# Fitting a nanobody to a LuxR-type helix-turn-helix domain

A protein surface that mixes charged and greasy side chains poses a double problem. A binder must cover the nonpolar groups while leaving the polar ones in contact with water or a suitable partner. The site considered here, on an HTH luxR-type domain-containing protein from Pedobacter, is of this kind: its helices and connecting loops present glutamate, lysine and arginine alongside leucine, valine and tyrosine.

Target sequence: MMNEPKIKSALYTKMPAELRRVKIFSSRELEILRLLAEGLDSKQIGEVLYLSTLTVRKHRQNMQIRHRCSNTAALISFAFRSGFLT

Starting nanobody sequence: QVQLQESGGGLVQAGGSLRLTCALSERISRFKSLGWFRQPPGKEREFVASLLVRRPFTHYTDSVKGRFTISRDNAENTLYLQMNSLKTEDTAVYYCAARATSPRDPDDFITYWGQGTQVTVSS

Predicted complex (target, then binder):
Amino acid sequence: MMNEPKIKSALYTKMPAELRRVKIFSSRELEILRLLAEGLDSKQIGEVLYLSTLTVRKHRQNMQIRHRCSNTAALISFAFRSGFLT
Amino acid sequence: QVQLQESGGGLVQAGGSLRLTCALSERISRFKSLGWFRQPPGKEREFVASLLVRRPFTHYTDSVKGRFTISRDNAENTLYLQMNSLKTEDTAVYYCAARATSPRDPDDFITYWGQGTQVTVSS
């Protein structure tokens, strides 16, 4: 899935929604994604979640690398298209 | 010296409501965010809710969304947590927290904690 441009596999769609979300994004990653979509930067997300700014930046970078997204806009778009944000 | 003092805890039946108050010894504008945490019996302290001081933004842990409301009064230097539809799982010591930028590193934070107030929800 994460290495491929369009994962439409029957296996992925057969998983319960909760397991699909956990497999692709952790609960912490989903929190950060929701806050990014609200327009917060890494420092503000750290302020909201009581994390360091560096920890937030690490989560963002890891998600971008794992999902082959070149920037935050691409990551957010991927999350909406994949059904993890609404 | 930054001091935070919680009040408003107590014993309440499930389905009831409580309003927690946190008095801050300094102006709210000094801080970047204010928040509430709780420590259930035998568990680690966990995030409940927070707000940004300079932007109208609040965030809640999923288990309290729709039931709890964080708010503040800048003139009274006071943070609130309105807790409605309380469940026995909400039983915990509730702590208010305030977060400021670290003077040593602008990308880091210092967190100040209150002493805590007990909330007990009976069935």

Residues are numbered sequentially along each chain, without an antibody numbering scheme. All structures and binding changes are computed rather than measured. Every substitution is made in the binder, and each design is compared with the best so far, called the working design.

In the starting model, the binder's CDR1, CDR3 and framework Phe37 meet target Tyr50. CDR1 and CDR2 contact target Glu47, CDR2 covers target Leu35, Leu40, Val48 and Leu49, and CDR3 extends to target Lys43, Thr53 and Arg57.

## G35W

The G35W substitution brings a predicted decline in binding. Binder Gly35, in CDR1, hydrogen-bonds through its backbone to target Tyr50. With tryptophan there, the complex cannot be modelled reliably. A backbone approaching so closely probably leaves no room for an indole ring. The starting sequence remains the working design.

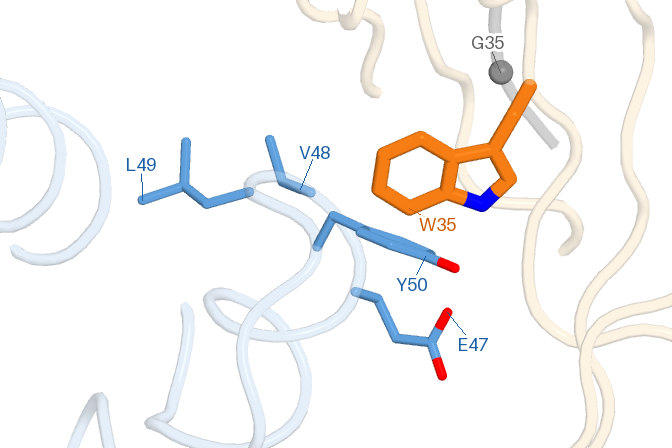
G35W near target Glu47, Val48, Leu49 and Tyr50, with the old side chain in gray, the new one in orange and target residues in blue. In every panel, a dashed line is a polar contact in that particular model; the description keeps to bonds found in a majority of the models.

## S33I, G35K and F109K

Predicted affinity falls sharply following S33I, G35K and F109K. Binder Ser33, in CDR1, normally hydrogen-bonds to the backbone of target Glu47, while Phe109 in CDR3 lies against target Lys43, Gly46 and Glu47. The design removes that hydroxyl, enlarges position 35 and brings a positive charge toward the target's lysine. Any of these could be responsible, and no dependable binding geometry emerges. The substitutions are discarded.

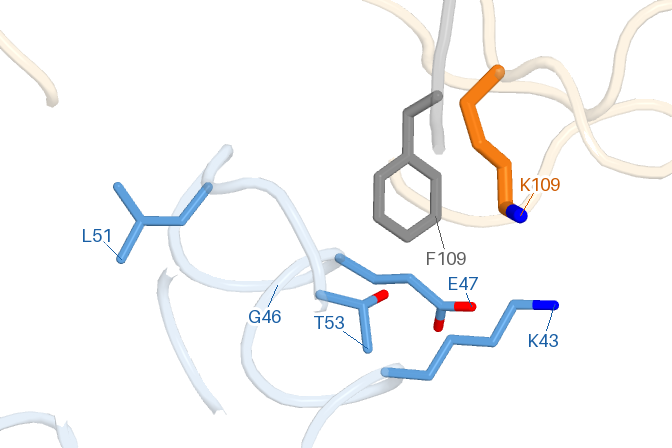
F109K, overlaid on the earlier design's pose, near target Lys43, Gly46 and Glu47.

## L34T

With L34T, the target is expected to be held about equally tightly. Leucine and threonine at this CDR1 position both only graze target Tyr50, so a smaller, more polar side chain has little contact to disturb. Leu34 stays.

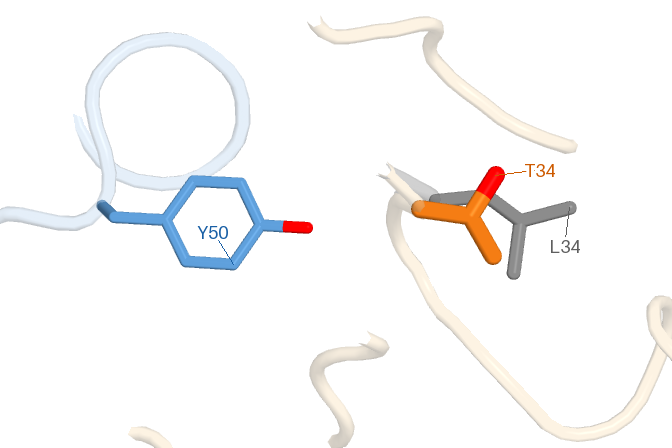
L34T beside target Tyr50.

## K32R

For K32R, the calculation points to stronger binding. Binder Lys32, in CDR1, rests against target Glu47; arginine keeps that contact and adds a salt bridge. Its broad guanidinium group pairs well with a carboxylate, which apparently outweighs the nearby positive charge of target Lys43. Binder Asp107 also settles against target Thr53. This becomes the working design.

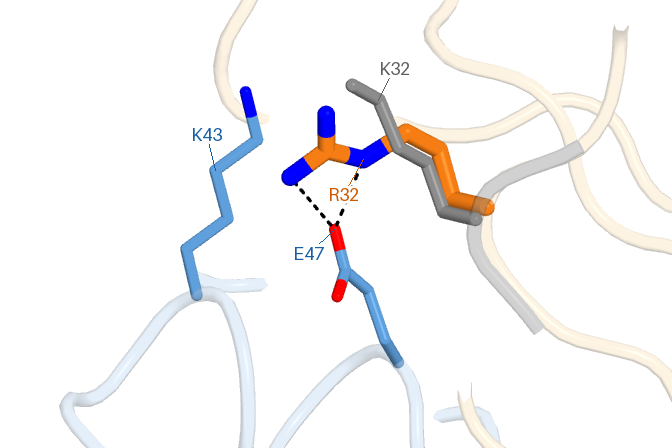
K32R with target Lys43 and Glu47.

## F57L, H59S and R99G

Combining F57L, H59S and R99G gives a binder predicted to grip more loosely. In CDR2, Phe57 covers target Leu35, Glu38, Leu40 and Val48, but leucine misses Val48. Ser59 preserves the histidine's hydrogen bond to target Glu31 while losing its contact with Val48 and Leu49.

In CDR3, Gly99 makes a backbone hydrogen bond to target Tyr50, but gives up the arginine's packing there and its bonds to the backbone of target Gly46 and Leu51. Binder Ser33 shifts toward Tyr50, and Asp107 loses contacts with target Thr53. Reduced coverage is a plausible cause, though the blame cannot be divided. None of the substitutions is kept.

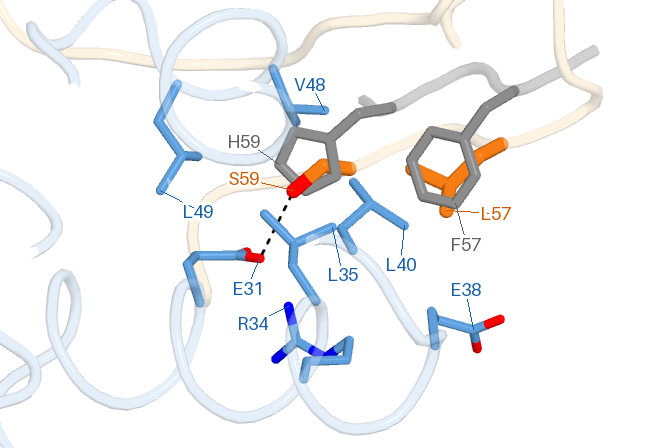
F57L and H59S near target Glu31, Leu35, Glu38, Leu40, Val48 and Leu49.

## P106S

The P106S variant shows essentially unchanged predicted binding. Pro106, in CDR3, lies at the fringe of target Lys43, and serine makes a backbone hydrogen bond to that residue. An exposed bond of this sort competes with water and may be worth little. The working design retains proline.

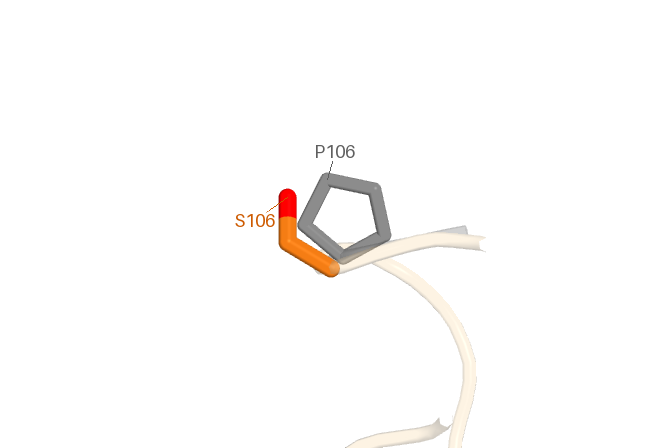
P106S, with no target residue close enough to be drawn.

## A98S, D107E and T111R

Three CDR3 substitutions, A98S, D107E and T111R, produce no appreciable change in computed binding. Position 98 still only brushes target Tyr50, and Arg111 lies against it as threonine does. Glu107 keeps the salt bridge to target Arg57 but loses the aspartate's hydrogen bonds and packing at Thr53. Those Thr53 contacts seem dispensable, unless another substitution compensates. The set is not adopted.

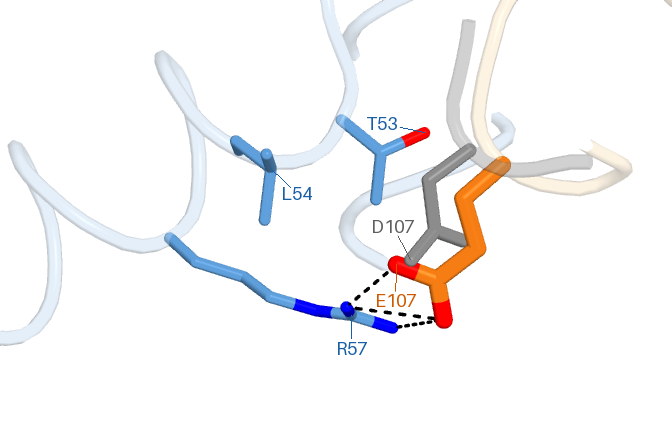
D107E near target Thr53, Leu54 and Arg57.

## R32N, F57N and P106T

Modelled affinity decreases following R32N, F57N and P106T. Binder Asn32 hydrogen-bonds to target Glu47 but cannot form a salt bridge. Asn57 hydrogen-bonds to target Glu38 and still touches Leu40, yet abandons Leu35 and Val48. Thr106 makes a backbone hydrogen bond to target Lys43. The new polar contacts apparently fail to repay the lost charge pair and aromatic cover, so the working design stands.

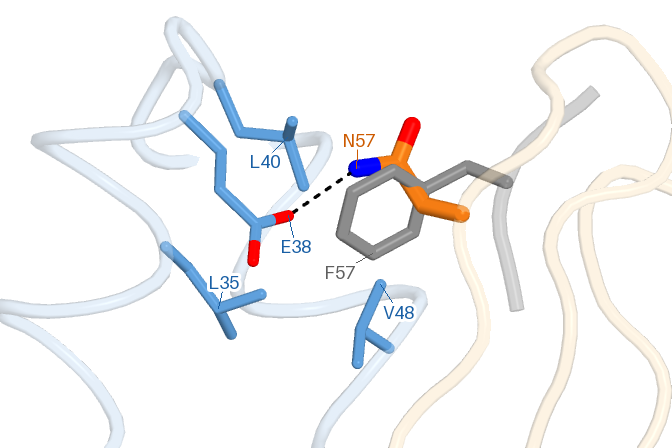
F57N with target Leu35, Glu38, Leu40 and Val48.

## L52N, R55H and H59R

Should L52N, R55H and H59R be adopted, the target is predicted to be held far more weakly. In CDR2, Leu52 normally lies against target Glu47 and Val48, His59 also covers Val48, and Arg55 is peripheral. Placing an amide and a charge beside the valine may spoil a nonpolar contact, but the variant's placement is too uncertain to confirm this. It is set aside.

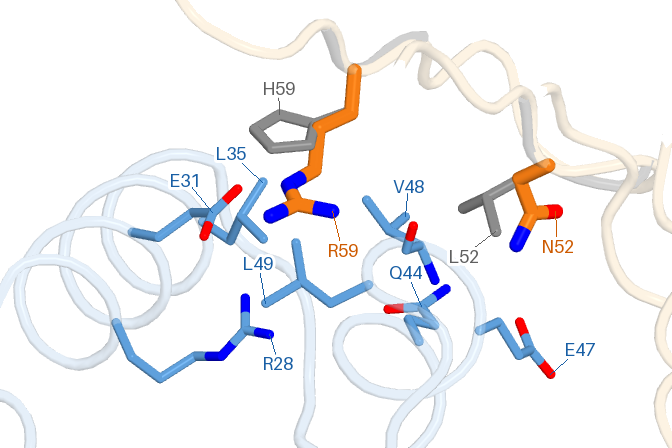
H59R and L52N, overlaid on the earlier design's pose, near target Glu31, Glu47, Val48 and Leu49.

## H59Y

The calculation puts H59Y about level with the working design. Binder Tyr59 loses the hydrogen bond to target Glu31, keeps contact with Val48 and Leu49, and reaches Leu35. Wider nonpolar coverage may offset the missing bond, which suggests that either ring can serve here. Histidine is retained.

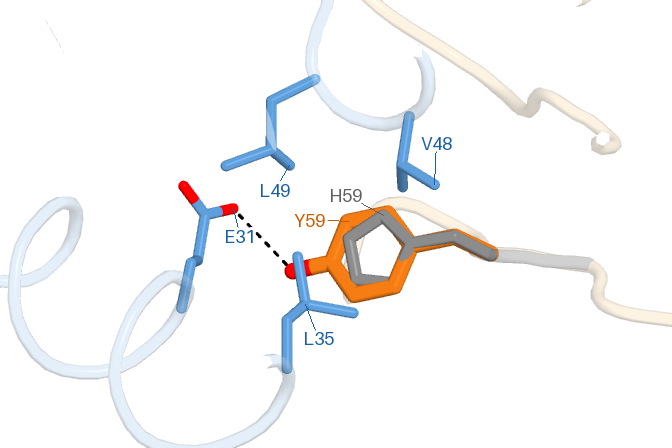
H59Y with target Glu31, Leu35, Val48 and Leu49.

## G35A, H59N and R99F

A binder carrying G35A, H59N and R99F is expected to bind much more loosely. Alanine adds a methyl group where the binder's backbone meets target Tyr50, asparagine removes the ring over target Val48, and phenylalanine cannot reproduce the hydrogen bonds from Arg99 to the target backbone. With no trustworthy model of the complex, these explanations remain unresolved. The design is dropped.

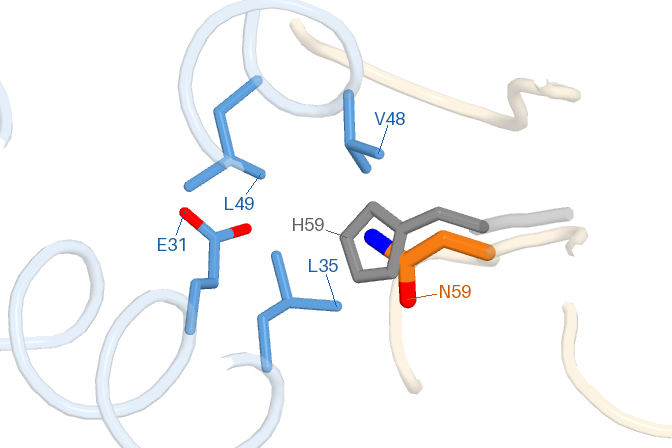
H59N near target Glu31, Leu35, Val48 and Leu49.

## R32K, D108V and I110T

The variant with R32K, D108V and I110T shows poorer predicted binding. Returning to Lys32 forfeits the salt bridge to target Glu47, consistent with the earlier single substitution. In CDR3, Asp108 only skims target Ser52, and neither Val108 nor either residue at 110 makes a lasting contact. Neighbouring Asp107 nevertheless loses contacts with target Thr53 and its salt bridge to Arg57, perhaps through a change in loop shape. The working design keeps Arg32.

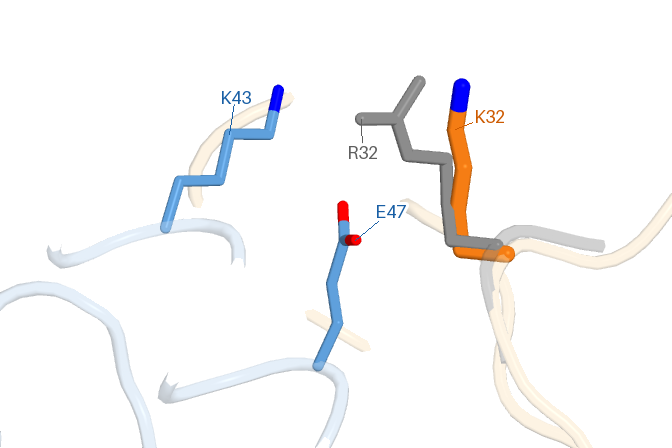
R32K with target Lys43 and Glu47.

## S33A, L52Y and R55N

Introducing S33A, L52Y and R55N leads to a large predicted decline in binding. Alanine lacks the hydroxyl that bonds to the backbone of target Glu47, and tyrosine may be too bulky for the leucine's place against target Glu47 and Val48. Position 55 has little contact to lose. The complex is poorly defined, so no single cause can be assigned, and nothing is carried forward.

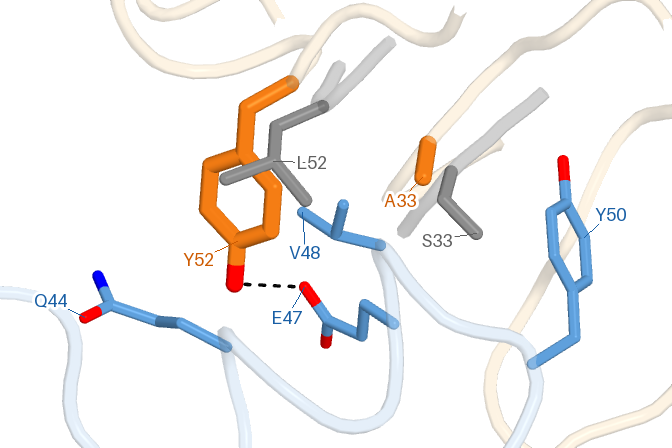
L52Y and S33A near target Gln44, Glu47, Val48 and Tyr50.

## L52Q, R55G and F57L

Computed affinity decreases following L52Q, R55G and F57L. Binder Leu52 and Phe57 both normally cover target Val48; here one becomes polar and the other smaller, while glycine may loosen the CDR2 loop between them. This reading is tentative because the variant has no reliably predicted orientation. The working design is unchanged.

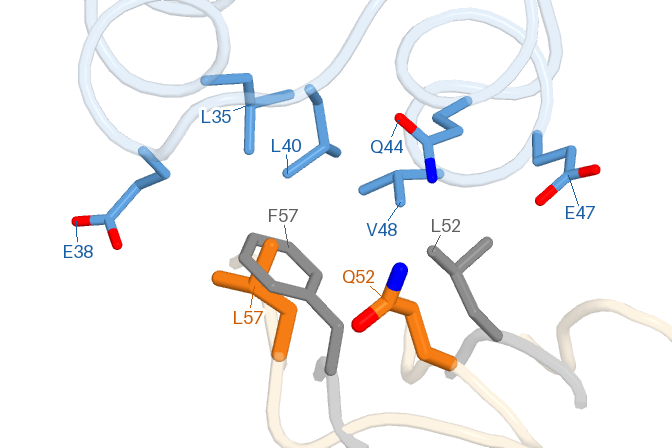
F57L and L52Q near target Leu35, Leu40, Glu47 and Val48.

## R55K, P106S and T111D

With R55K, P106S and T111D, the target is predicted to be held much more tightly. Lys55 remains peripheral, near target Leu40 and Gln44. Ser106 makes its backbone hydrogen bond to target Lys43, and Asp111 rests against target Tyr50 as threonine does. Elsewhere, binder Ser33 gains side-chain and backbone hydrogen bonds to Tyr50, and His59 trades contact with target Leu49 for Leu35.

Because P106S alone makes little difference, the gain probably involves the other substitutions or the combination. Their own contacts do not explain its size, although better seating around Tyr50 may contribute. All three enter the working design.

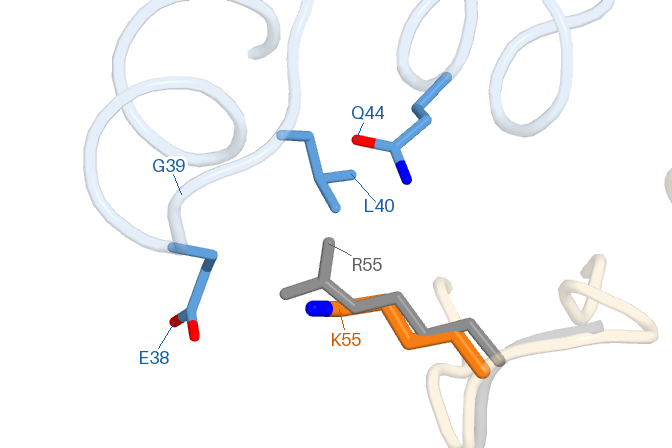
R55K near target Glu38, Gly39, Leu40 and Gln44.

## S33R, R99F and T101V

For S33R, R99F and T101V, the prediction is much weaker binding. Binder Ser33 now links target Glu47 and Tyr50, a close fit that a long arginine is unlikely to reproduce. Phe99 cannot donate side-chain hydrogen bonds to target Gly46 and Leu51, while Thr101 in CDR3 has only marginal contact with target Lys43 to give up. The variant's own contacts cannot be established, and it is discarded.

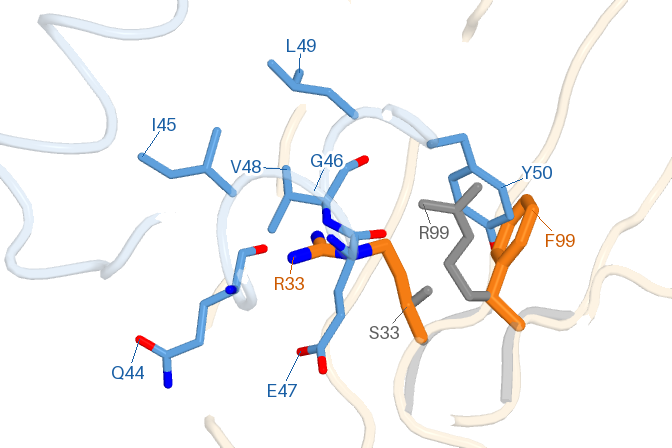
S33R and R99F, overlaid on the earlier design's pose, near target Gly46, Glu47 and Tyr50.

## S33L, L34K and R99G

Together, S33L, L34K and R99G make the modelled grip far looser. Leucine removes the binder's hydroxyl at 33, lysine puts a charge near target Tyr50, and glycine deletes the Arg99 side chain. No credible arrangement of the partners results. An earlier design with Gly99 still yields a defined complex, so the CDR1 changes may add to the damage. None is retained.

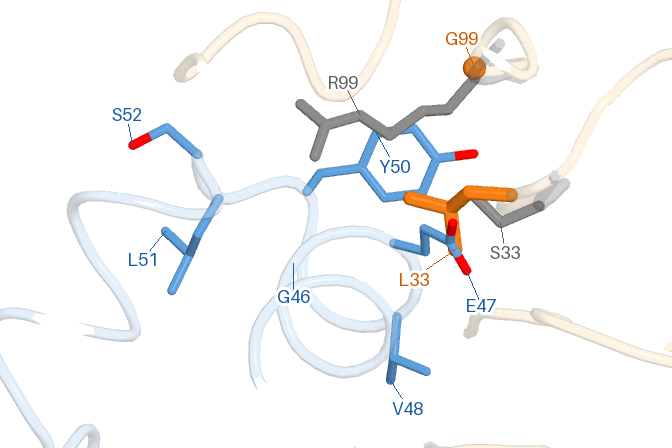
S33L and R99G, overlaid on the earlier design's pose, near target Gly46, Glu47, Tyr50 and Leu51.

## S33R, G35I and L52Y

The variant with S33R, G35I and L52Y shows far poorer predicted binding. Each substitution enlarges a binder residue facing the target segment from Glu47 to Tyr50. Crowding is a reasonable inference, although the modelled complex is too doubtful to locate a clash. The working design stands.

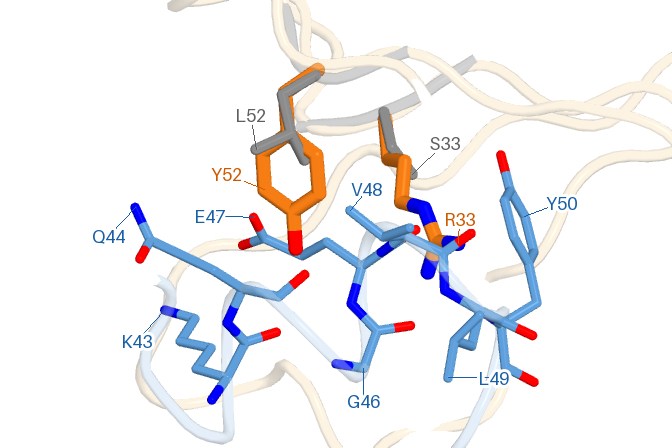
S33R and L52Y, overlaid on the earlier design's pose, near target Glu47, Val48, Leu49 and Tyr50.

## The resulting design

The best design carries K32R, R55K, P106S and T111D. Its interface is modelled with confidence, and it is predicted to bind far better than the starting nanobody.

Final sequence: QVQLQESGGGLVQAGGSLRLTCALSERISRFRSLGWFRQPPGKEREFVASLLVRKPFTHYTDSVKGRFTISRDNAENTLYLQMNSLKTEDTAVYYCAARATSPRDSDDFIDYWGQGTQVTVSS

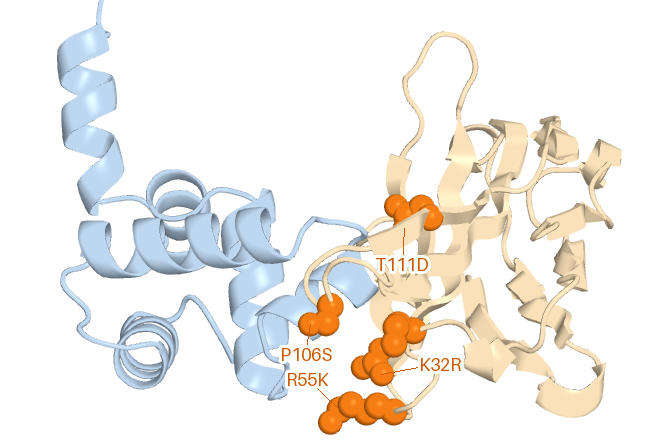
The final complex, with the target in pale blue, the binder in pale orange and side chains that differ from the start as orange spheres.

## What this target asks of a binder

The predictions favor a close fit around target Glu47 to Tyr50. On the binder, this means arginine at 32 to pair with Glu47, a small hydroxyl side chain at 33, and glycine at 35 to let the backbone approach Tyr50. Arg99 supplies hydrogen bonds to the target backbone, while Phe37 and Phe109 provide aromatic contacts with Tyr50 and Glu47, respectively.

Over the target's Leu35, Leu40 and Val48 patch, the models favor Leu52, Phe57 and a ring at 59, either histidine or tyrosine. An acidic residue at binder position 107 suits target Arg57. Lys55, Ser106 and Asp111 are favored as a set, while position 34 tolerates threonine.

The changes to avoid, according to these predictions, are added bulk at 33 or 35, polar or oversized replacements at 52, loss of the rings at 57 and 59, and removal of Arg32 or Arg99. Only the preferences for arginine over lysine at 32 and glycine over tryptophan at 35 rest on single substitutions; the remaining cautions are inferred from combinations.